Engineer: An alanine stands out at this site, set in a helical run of glycines and alanines with hardly any side chain to cover it. The target is a DUF2521 family protein from Bacillaceae: MGIVISLEPHRIQKEWKEEKRLLQDLDVREVKATAEKVFTPVFHRFEFPYSFLEEACMDLALEAFLSGGKFSRYVENRALPFTFQLQAGAAAGGIAEELYEFMQCWVEDDPGCYYKEMKEAVDSFIMYWWKRGLETGVRKQSTDFRKR

The starting binder is a nanobody, numbered sequentially along its chain: QVQLVESGGGSVQAGGSLRLSCAASGQTSSILILGWFRQAPGKEREGVAALNPYFDDTYYADSVKGRFTVSLDNAKNTVYLQMNSLKPEDTALYYCAALGPRTIVENLDEPLDYWGQGTQVTVSA

Predicted structure:
């Protein structure tokens, strides 16, 4: 009886290697600086300081970068299929909504209240890193094409 | 959980205009992306227009660019499709469709989460 478990570790290791390749081009200092620049003005009007949120912003920027990088496998010739736009929006949007919901938990106003400036900052921040991930994945895909 | 109801379909002569509406109700906070699809008799369903607020973009099939405009009214949870300069080739059943967060992205052909029942558009020569 063959051991199916031995195939699963190889798949997991391959996915981990792909994530490591993508992360080589992610500068954590740039992520931190970008988050501070985007969110410091937004949180000026609230008592809750941005510094408490920094770790969450960086974690979700990392998630966005990896998500965008994985979508690069659907970019074959620069033409983006119609469904790519829908699926990419849902993937990136889900990460943005997660960050926005987290930020709402720390504001003293009604948690269900929609804060336009906060939402816009979250969306732009997450989409920026998602697109950076996509660009990185596309670039590395071209390099791998030549080696194969 | 989410219901999508299309309206505004009908019959019109070539060159005319129609405005389709898609009203969303239920757990609408779970909707991130909205789009319009159509299916003509004997053909595969195809994407027509999509609104993607996270990319701040609208997307159109080449066959409708310049003639159709998609828009959203967040206050009413309603997406619109303004169809101008209609052609007989636009005759189809038009569907509103929506996608929520964290949809499985194993491939781009994954079904969307919610679909309306459709509204008929018929364009006569």
């Amino acid at each position: 009886m063959g051991i199916v478990i031995s195939l699963e570790p190889h798949r997991i290791q391959k996915e981990w290697k792909e994530e490591k390749r993508l992360l080589q081009d992610l500068d954590v200092r740039e992520v931190k600086a970008t988050a501070e620049k985007v969110f410091t003005p937004v949180f000026h009007r609230f008592e809750f300081p941005y510094s408490f949120l920094e770790e969450a912003c960086m974690d979700l920027a990392l998630e966005a970068f990896l998500s965008g990088g994985k979508f690069s496998r659907y970019v074959e010739n620069r033409a983006l299929p119609f469904t790519f736009q829908l699926q990419a929006g849902a993937a990136a949007g889900g990460i943005a909504e997660e960050l926005y919901e987290f930020m709402q938990c720390w504001v003293e106003d009604d948690p269900g209240c929609y804060y336009k400036e906060m939402k816009e900052a979250v969306d732009s921040f997450i989409m920026y890193w998602w697109k950076r991930g996509l660009e990185t994945g596309v670039r590395k895909q071209s390099t791998d094409f030549r080696k194969r | 959980q989410v219901q999508l109801v299309e309206s505004g379909g009908g019959s019109v002569q070539a060159g005319g205009s129609l405005r389709l509406s898609c009203a969303a109700s239920g757990q609408t906070s779970s909707i991130l992306i909205l789009g319009w699809f159509r299916q003509a008799p004997g053909k595969e369903r195809e994407g027509v227009a999509a609104l993607n607020p996270y990319f701040d973009d609208t997307y159109y099939a080449d066959s409708v660019k310049g003639r159709f405009t998609v828009s959203l009214d967040n206050a009413k949870n309603t997406v619109y499709l303004q169809m101008n300069s209609l052609k007989p080739e636009d005759t189809a059943l038009y569907y509103c469709a929506a996608l929520g967060p964290r949809t499985i992205v194993e491939n781009l052909d994954e079904p969307l989460d919610y679909w309306g029942q459709g509204t008929q558009v018929t364009v006569s020569a």

How does it meet that alanine?

Analyst: The structures and binding outcomes here are all computed, not measured. The alanine is the target's A90, and the binder's L32, I33 and L99 gather around it. CDR2 reaches toward the target's E97 and M127, while CDR3 lies along its Y74 and Q87.

Engineer: How is binding affected by I33T, D109S and L112F?

Analyst: Very negatively, in the prediction. The binder's I33, in CDR1, rests on target L86, G89 and A90, whereas its D109 and L112, in CDR3, only graze the target. Threonine brings a hydroxyl to a nonpolar patch, a plausible cost, but the variant has no reliable pose to check that against.

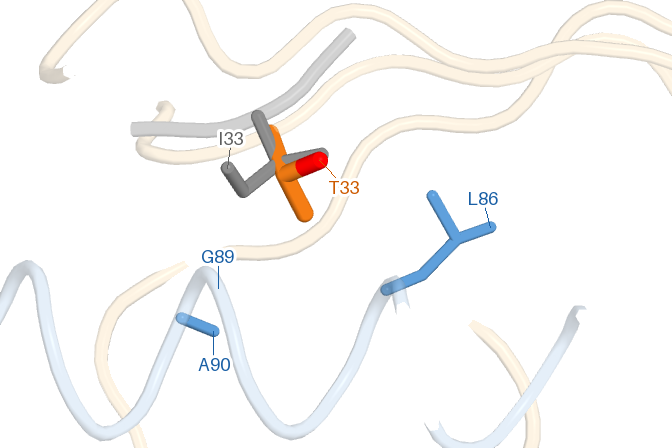
The binder's I33T by target L86, G89 and A90, with the old side chain gray, the new one orange and target residues blue. Here and below, any dashes link polar atoms that lie close in one sampled model; only those that persist from model to model count as bonds in the text.

Engineer: Would I33T with V105F and E106Q tighten or loosen the grip?

Analyst: Loosen it greatly, as modelled, leaving no dependable pose. Besides the CDR1 change, this disturbs a CDR3 stretch where V105 lies against target F71 and Q87, and both V105 and E106 hydrogen-bond through their backbones to target Y74. Phenylalanine may be too bulky there.

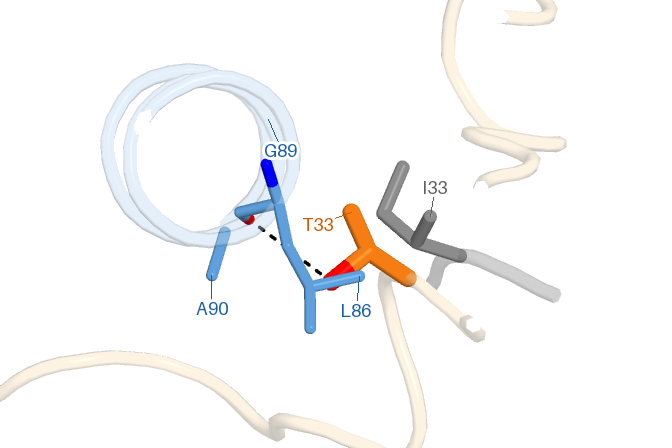
The binder's I33T beside target L86, G89 and A90.

Engineer: Does the I33T, Y59W, L112Y variant show enhanced affinity over the working design?

Analyst: No, predicted affinity is greatly diminished, and the pose is uncertain. The binder's Y59, in CDR2, hydrogen-bonds to target Q85, and tryptophan lacks its hydroxyl. I33T is common to these losses, which makes it a suspect, though it never appears alone.

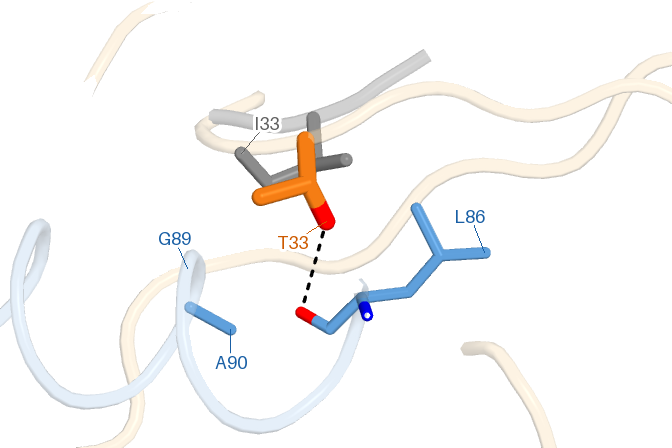
Target L86, G89 and A90 around the binder's I33T.

Engineer: If a variant with Y54W, G100A, R102Y and N107I were built, would it beat the working design?

Analyst: Probably not; it is expected to fall far short. The binder's Y54 lies over target G93, A96, D123 and M127 and hydrogen-bonds to E97, a fit that a larger ring could spoil. The other changes enlarge or reshape marginal CDR3 contacts. Without a trustworthy pose, the cause stays open.

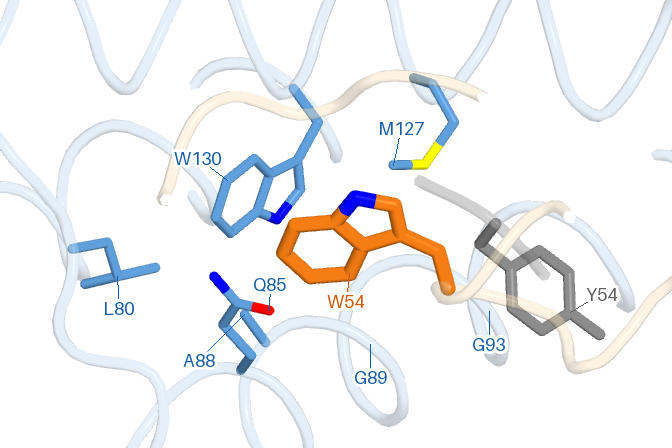
The binder's Y54W among target residues including G89, G93, M127 and W130.

Engineer: Do F55G, Y59P, R102K and E110L make a better binder?

Analyst: No, a much worse one by prediction, with no settled pose. Glycine removes the binder's F55 ring from target A88, G89, M127, W130 and K131. Proline gives up the side-chain bond to target Q85 and may distort CDR2. Either could outweigh the CDR3 changes.

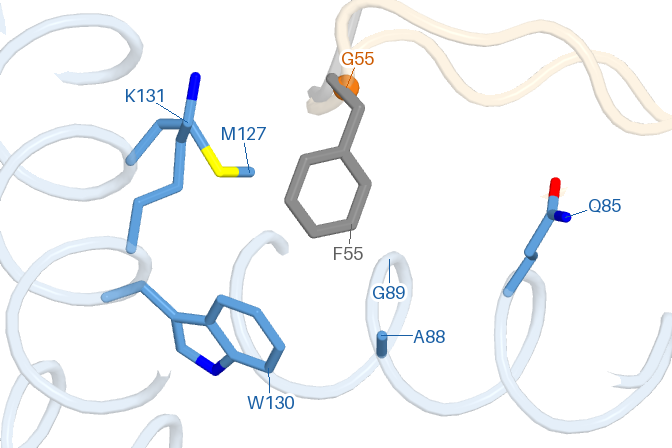
The binder's F55G near target A88, G89, M127, W130 and K131.

Engineer: Describe how the N52T, Y59M, L99I variant binds compared with the working design.

Analyst: It is predicted to bind more weakly. The binder's T52 loses asparagine's hydrogen bond to the backbone of target Q85. M59 touches target F82 and Q85 but drops tyrosine's hydrogen bond. I99, branching nearer its backbone, keeps target A90 but lets go of L86 and Q87. The bond from binder Y54 to target E97 also disappears.

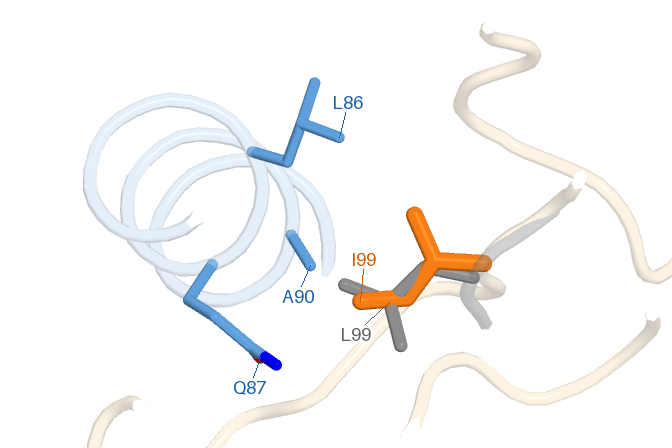
The binder's L99I against target L86, Q87 and A90.

Engineer: What do Y54T, I104Y, V105P and E106S do to binding?

Analyst: They improve it in the prediction, and this becomes the working design. The binder's smaller T54 keeps the hydrogen bond to target E97 and adds one from its backbone to K119. In CDR3, Y104 gains a bond to target E15 and leans on K70, P105 rests on F71 and Y74, and the backbone bond at position 106 moves from Y74 to Q87.

The binder's N52 now bonds to the backbone of target G89 instead of Q85, and its F55 reaches target G93. A smaller residue at 54 may let CDR2 settle differently, but the credit belongs to the set.

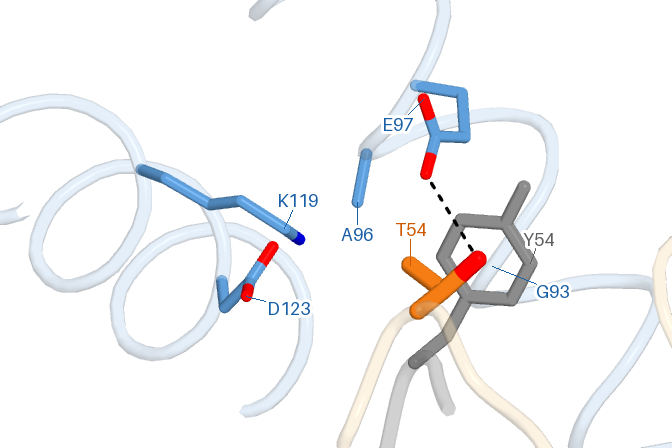
The binder's Y54T by target G93, E97 and K119, with the old binder laid onto the new pose.

Engineer: Would G100D, Y104V and P111D strengthen or weaken the hold?

Analyst: Weaken it sharply, as computed, and the pose shifts. The binder's V104 trades target E15 and K70 for A90. D111 loses proline's contact with target T83 and its backbone bond to Q87, while D100 finds no steady partner. Adding negative charge beside a largely nonpolar surface may be costly.

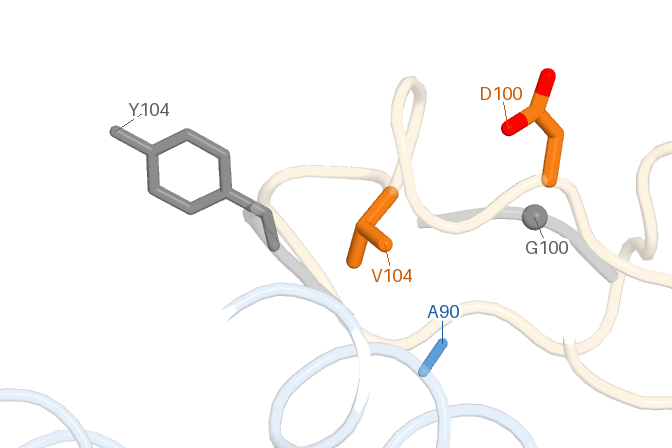
The binder's Y104V and G100D near target A90, with the old binder laid onto the new pose.

Engineer: Is affinity enhanced by G100Q, Y104N and L108P?

Analyst: No, predicted affinity is diminished. The binder's P108 keeps target F84 and gains Y74 and a backbone bond to T83. But N104 holds nothing steadily, Q100 only brushes target A90, and binder T54 loses its bond to target E97. Local gains in CDR3 seem not to repay losses elsewhere.

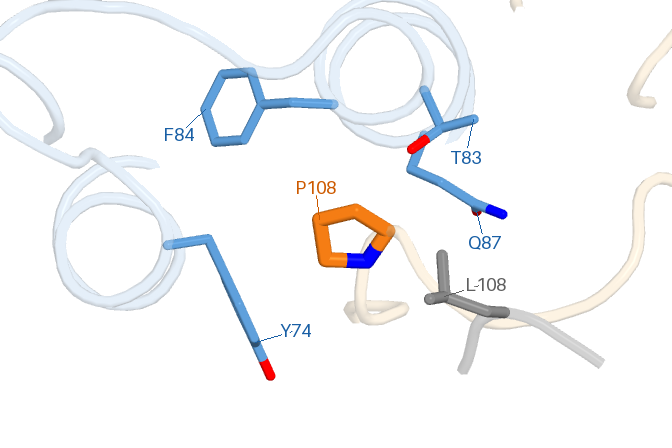
The binder's L108P by target Y74, T83 and F84, with the old binder laid onto the new pose.

Engineer: Would a variant with N52I, F55M and Y104R outdo the working design?

Analyst: Probably not; it is predicted to trail badly and has no reliable pose. Isoleucine cannot make the binder's N52 side-chain bond to target G89. Flexible methionine replaces the flat F55 ring spread over target A92, G93, A96, D123 and M127, and arginine puts a positive charge near target K70. Any of these could hurt.

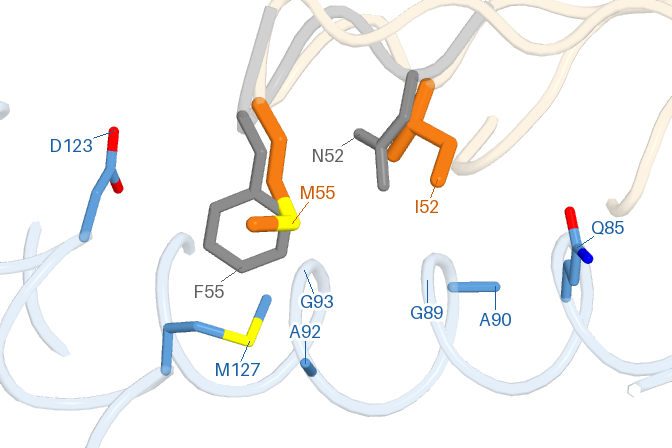
The binder's F55M and N52I near target G89, G93 and M127, with the variant laid onto the earlier pose.

Engineer: Is it a better binder with T54G, T103S, Y104F and S106V?

Analyst: No, far worse in the model, which finds no convincing pose. Binder positions 54, 104 and 106 each lose a hydroxyl, and those at 54 and 104 likely supply the bonds to target E97 and E15. Glycine may also slacken CDR2. T103 has little contact to lose.

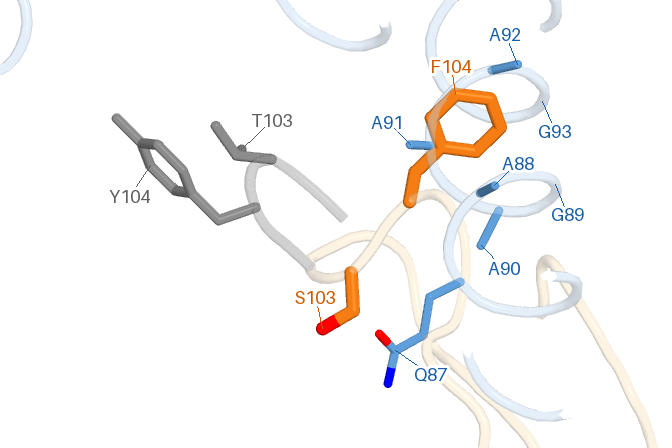
The binder's Y104F and T103S near target Q87 to G93, with the variant laid onto the earlier pose.

Engineer: How does the I33Y, T103Y, S106H variant compare?

Analyst: It is expected to bind much more weakly. Each change installs a ring: against target L86 and A90, at the fringe of K70 and F71, and beside Q87. Crowding at the binder's closely fitted position 33 is plausible, but no firm pose confirms it.

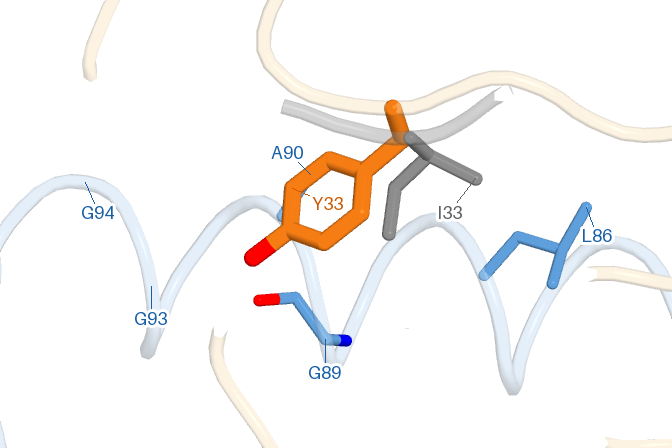
The binder's I33Y by target L86, G89 and A90, with the variant laid onto the earlier pose.

Engineer: How does binding respond to L32I, Y104G and L108Y?

Analyst: Positively, by prediction, so these changes carry forward. The binder's I32 covers target G93 as well as A90. G104 gives up the bond to target E15, and Y108 has no steady contact, but binder P105 and N107 take over on target F84. Glycine may let CDR3 relax against the helices. Tyrosine at 104 is evidently dispensable in this combination, so its loss need not explain the earlier declines.

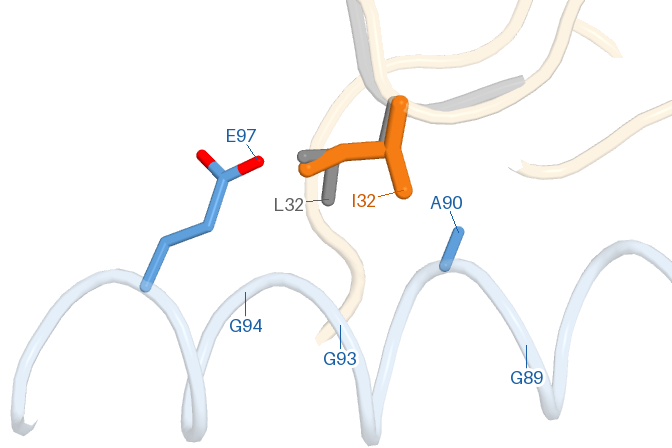
The binder's L32I beside target A90, G93 and E97.

Engineer: Would I33T, R102Y and L112W tighten the grip or loosen it?

Analyst: Loosen it greatly, the prediction says, with no dependable pose. The binder's R102 now lies on target A90 and A91, where a rigid ring may fit less well than arginine's flexible chain. Tryptophan adds bulk near target T83 and L86, and I33T again makes a nonpolar contact more polar.

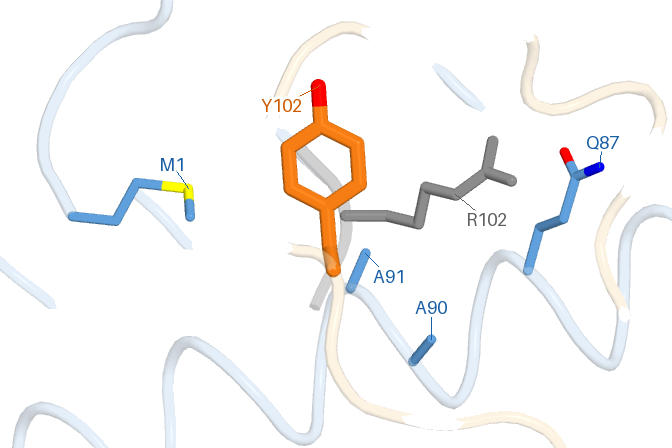
The binder's R102Y near target Q87, A90 and A91.

Engineer: Does the F55Y, G100S, S106N variant show higher affinity?

Analyst: No, computed affinity is much lower, and the pose is unresolved. These look like modest changes, but a hydroxyl on the binder's F55 ring needs room and a partner near target A96, D123 and M127. Serine likewise adds polarity beside target A90, and asparagine enlarges the residue bonding to Q87. None is isolated.

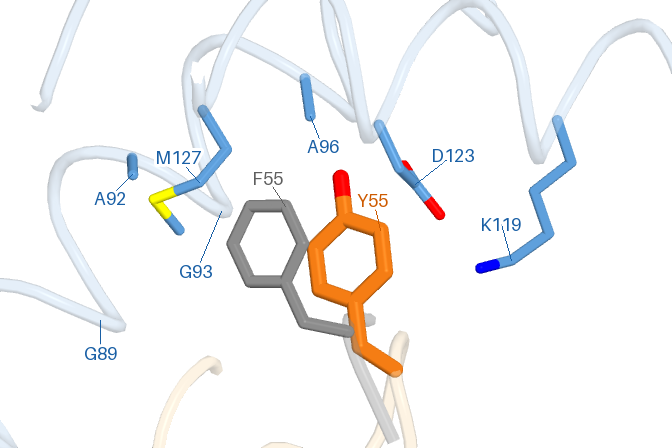
The binder's F55Y by target A96, D123 and M127, with the variant laid onto the earlier pose.

Engineer: Built with I31L, P53K and L112M, would it beat the working design?

Analyst: Most likely, yes, according to the prediction, and it becomes the working design. The binder's M112 settles on target L86, which leucine only skimmed; an unbranched, flexible chain may reach it more easily. L31 and K53 make no steady contact, and binder N107 leaves target F84, so the contacts explain the gain only partly.

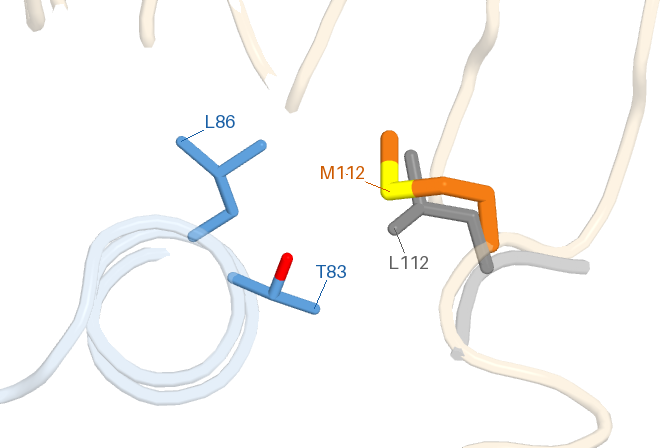
The binder's L112M beside target T83 and L86.

Engineer: Do I32G, T103E and S106H improve this binder?

Analyst: No, they are predicted to make it worse. The binder's G32 no longer covers target A90 and G93, and its R102 and P105 lose target A90 and F84 respectively. H106 keeps the backbone bond to target Q87, and E103 stays peripheral. The missing isoleucine is the likeliest cause, though that is an inference.

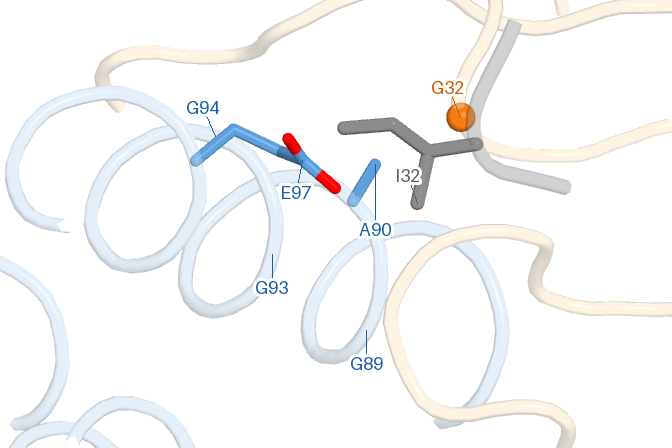
The binder's I32G near target A90, G93 and E97.

Engineer: Which design is best overall?

Analyst: The one carrying I31L, L32I, P53K, Y54T, I104G, V105P, E106S, L108Y and L112M. It is predicted to bind far better than the start, with a confidently modelled interface: QVQLVESGGGSVQAGGSLRLSCAASGQTSSLIILGWFRQAPGKEREGVAALNKTFDDTYYADSVKGRFTVSLDNAKNTVYLQMNSLKPEDTALYYCAALGPRTGPSNYDEPMDYWGQGTQVTVSA

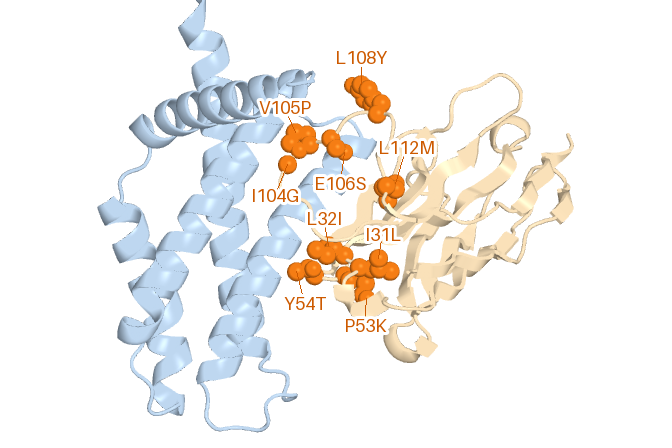
The final complex, with the target pale blue, the binder pale orange and side chains that differ from the start as orange spheres.

Engineer: What does this target want from a binder?

Analyst: The predictions favor nonpolar cover over its exposed helix from L86 to G94. The binder supplies that with I32, I33 and L99 around target A90, and F37, A50, Y59 and M112 against target L86. Its F55 lays a plain aromatic ring toward target M127, and its compact P105 fits among target K70, F71, Y74 and F84.

They also favor small polar anchors: binder N52 to the backbone of target G89, binder T54 to target E97 and K119, and the backbones of binder S106 and P111 to target Q87.

They disfavor variants that put threonine or tyrosine at binder position 33, replace N52, F55 or G100, strip position 32 to glycine, or place aromatics at 102 or 112. Since those changes all come in groups, each is a caution rather than a proven rule.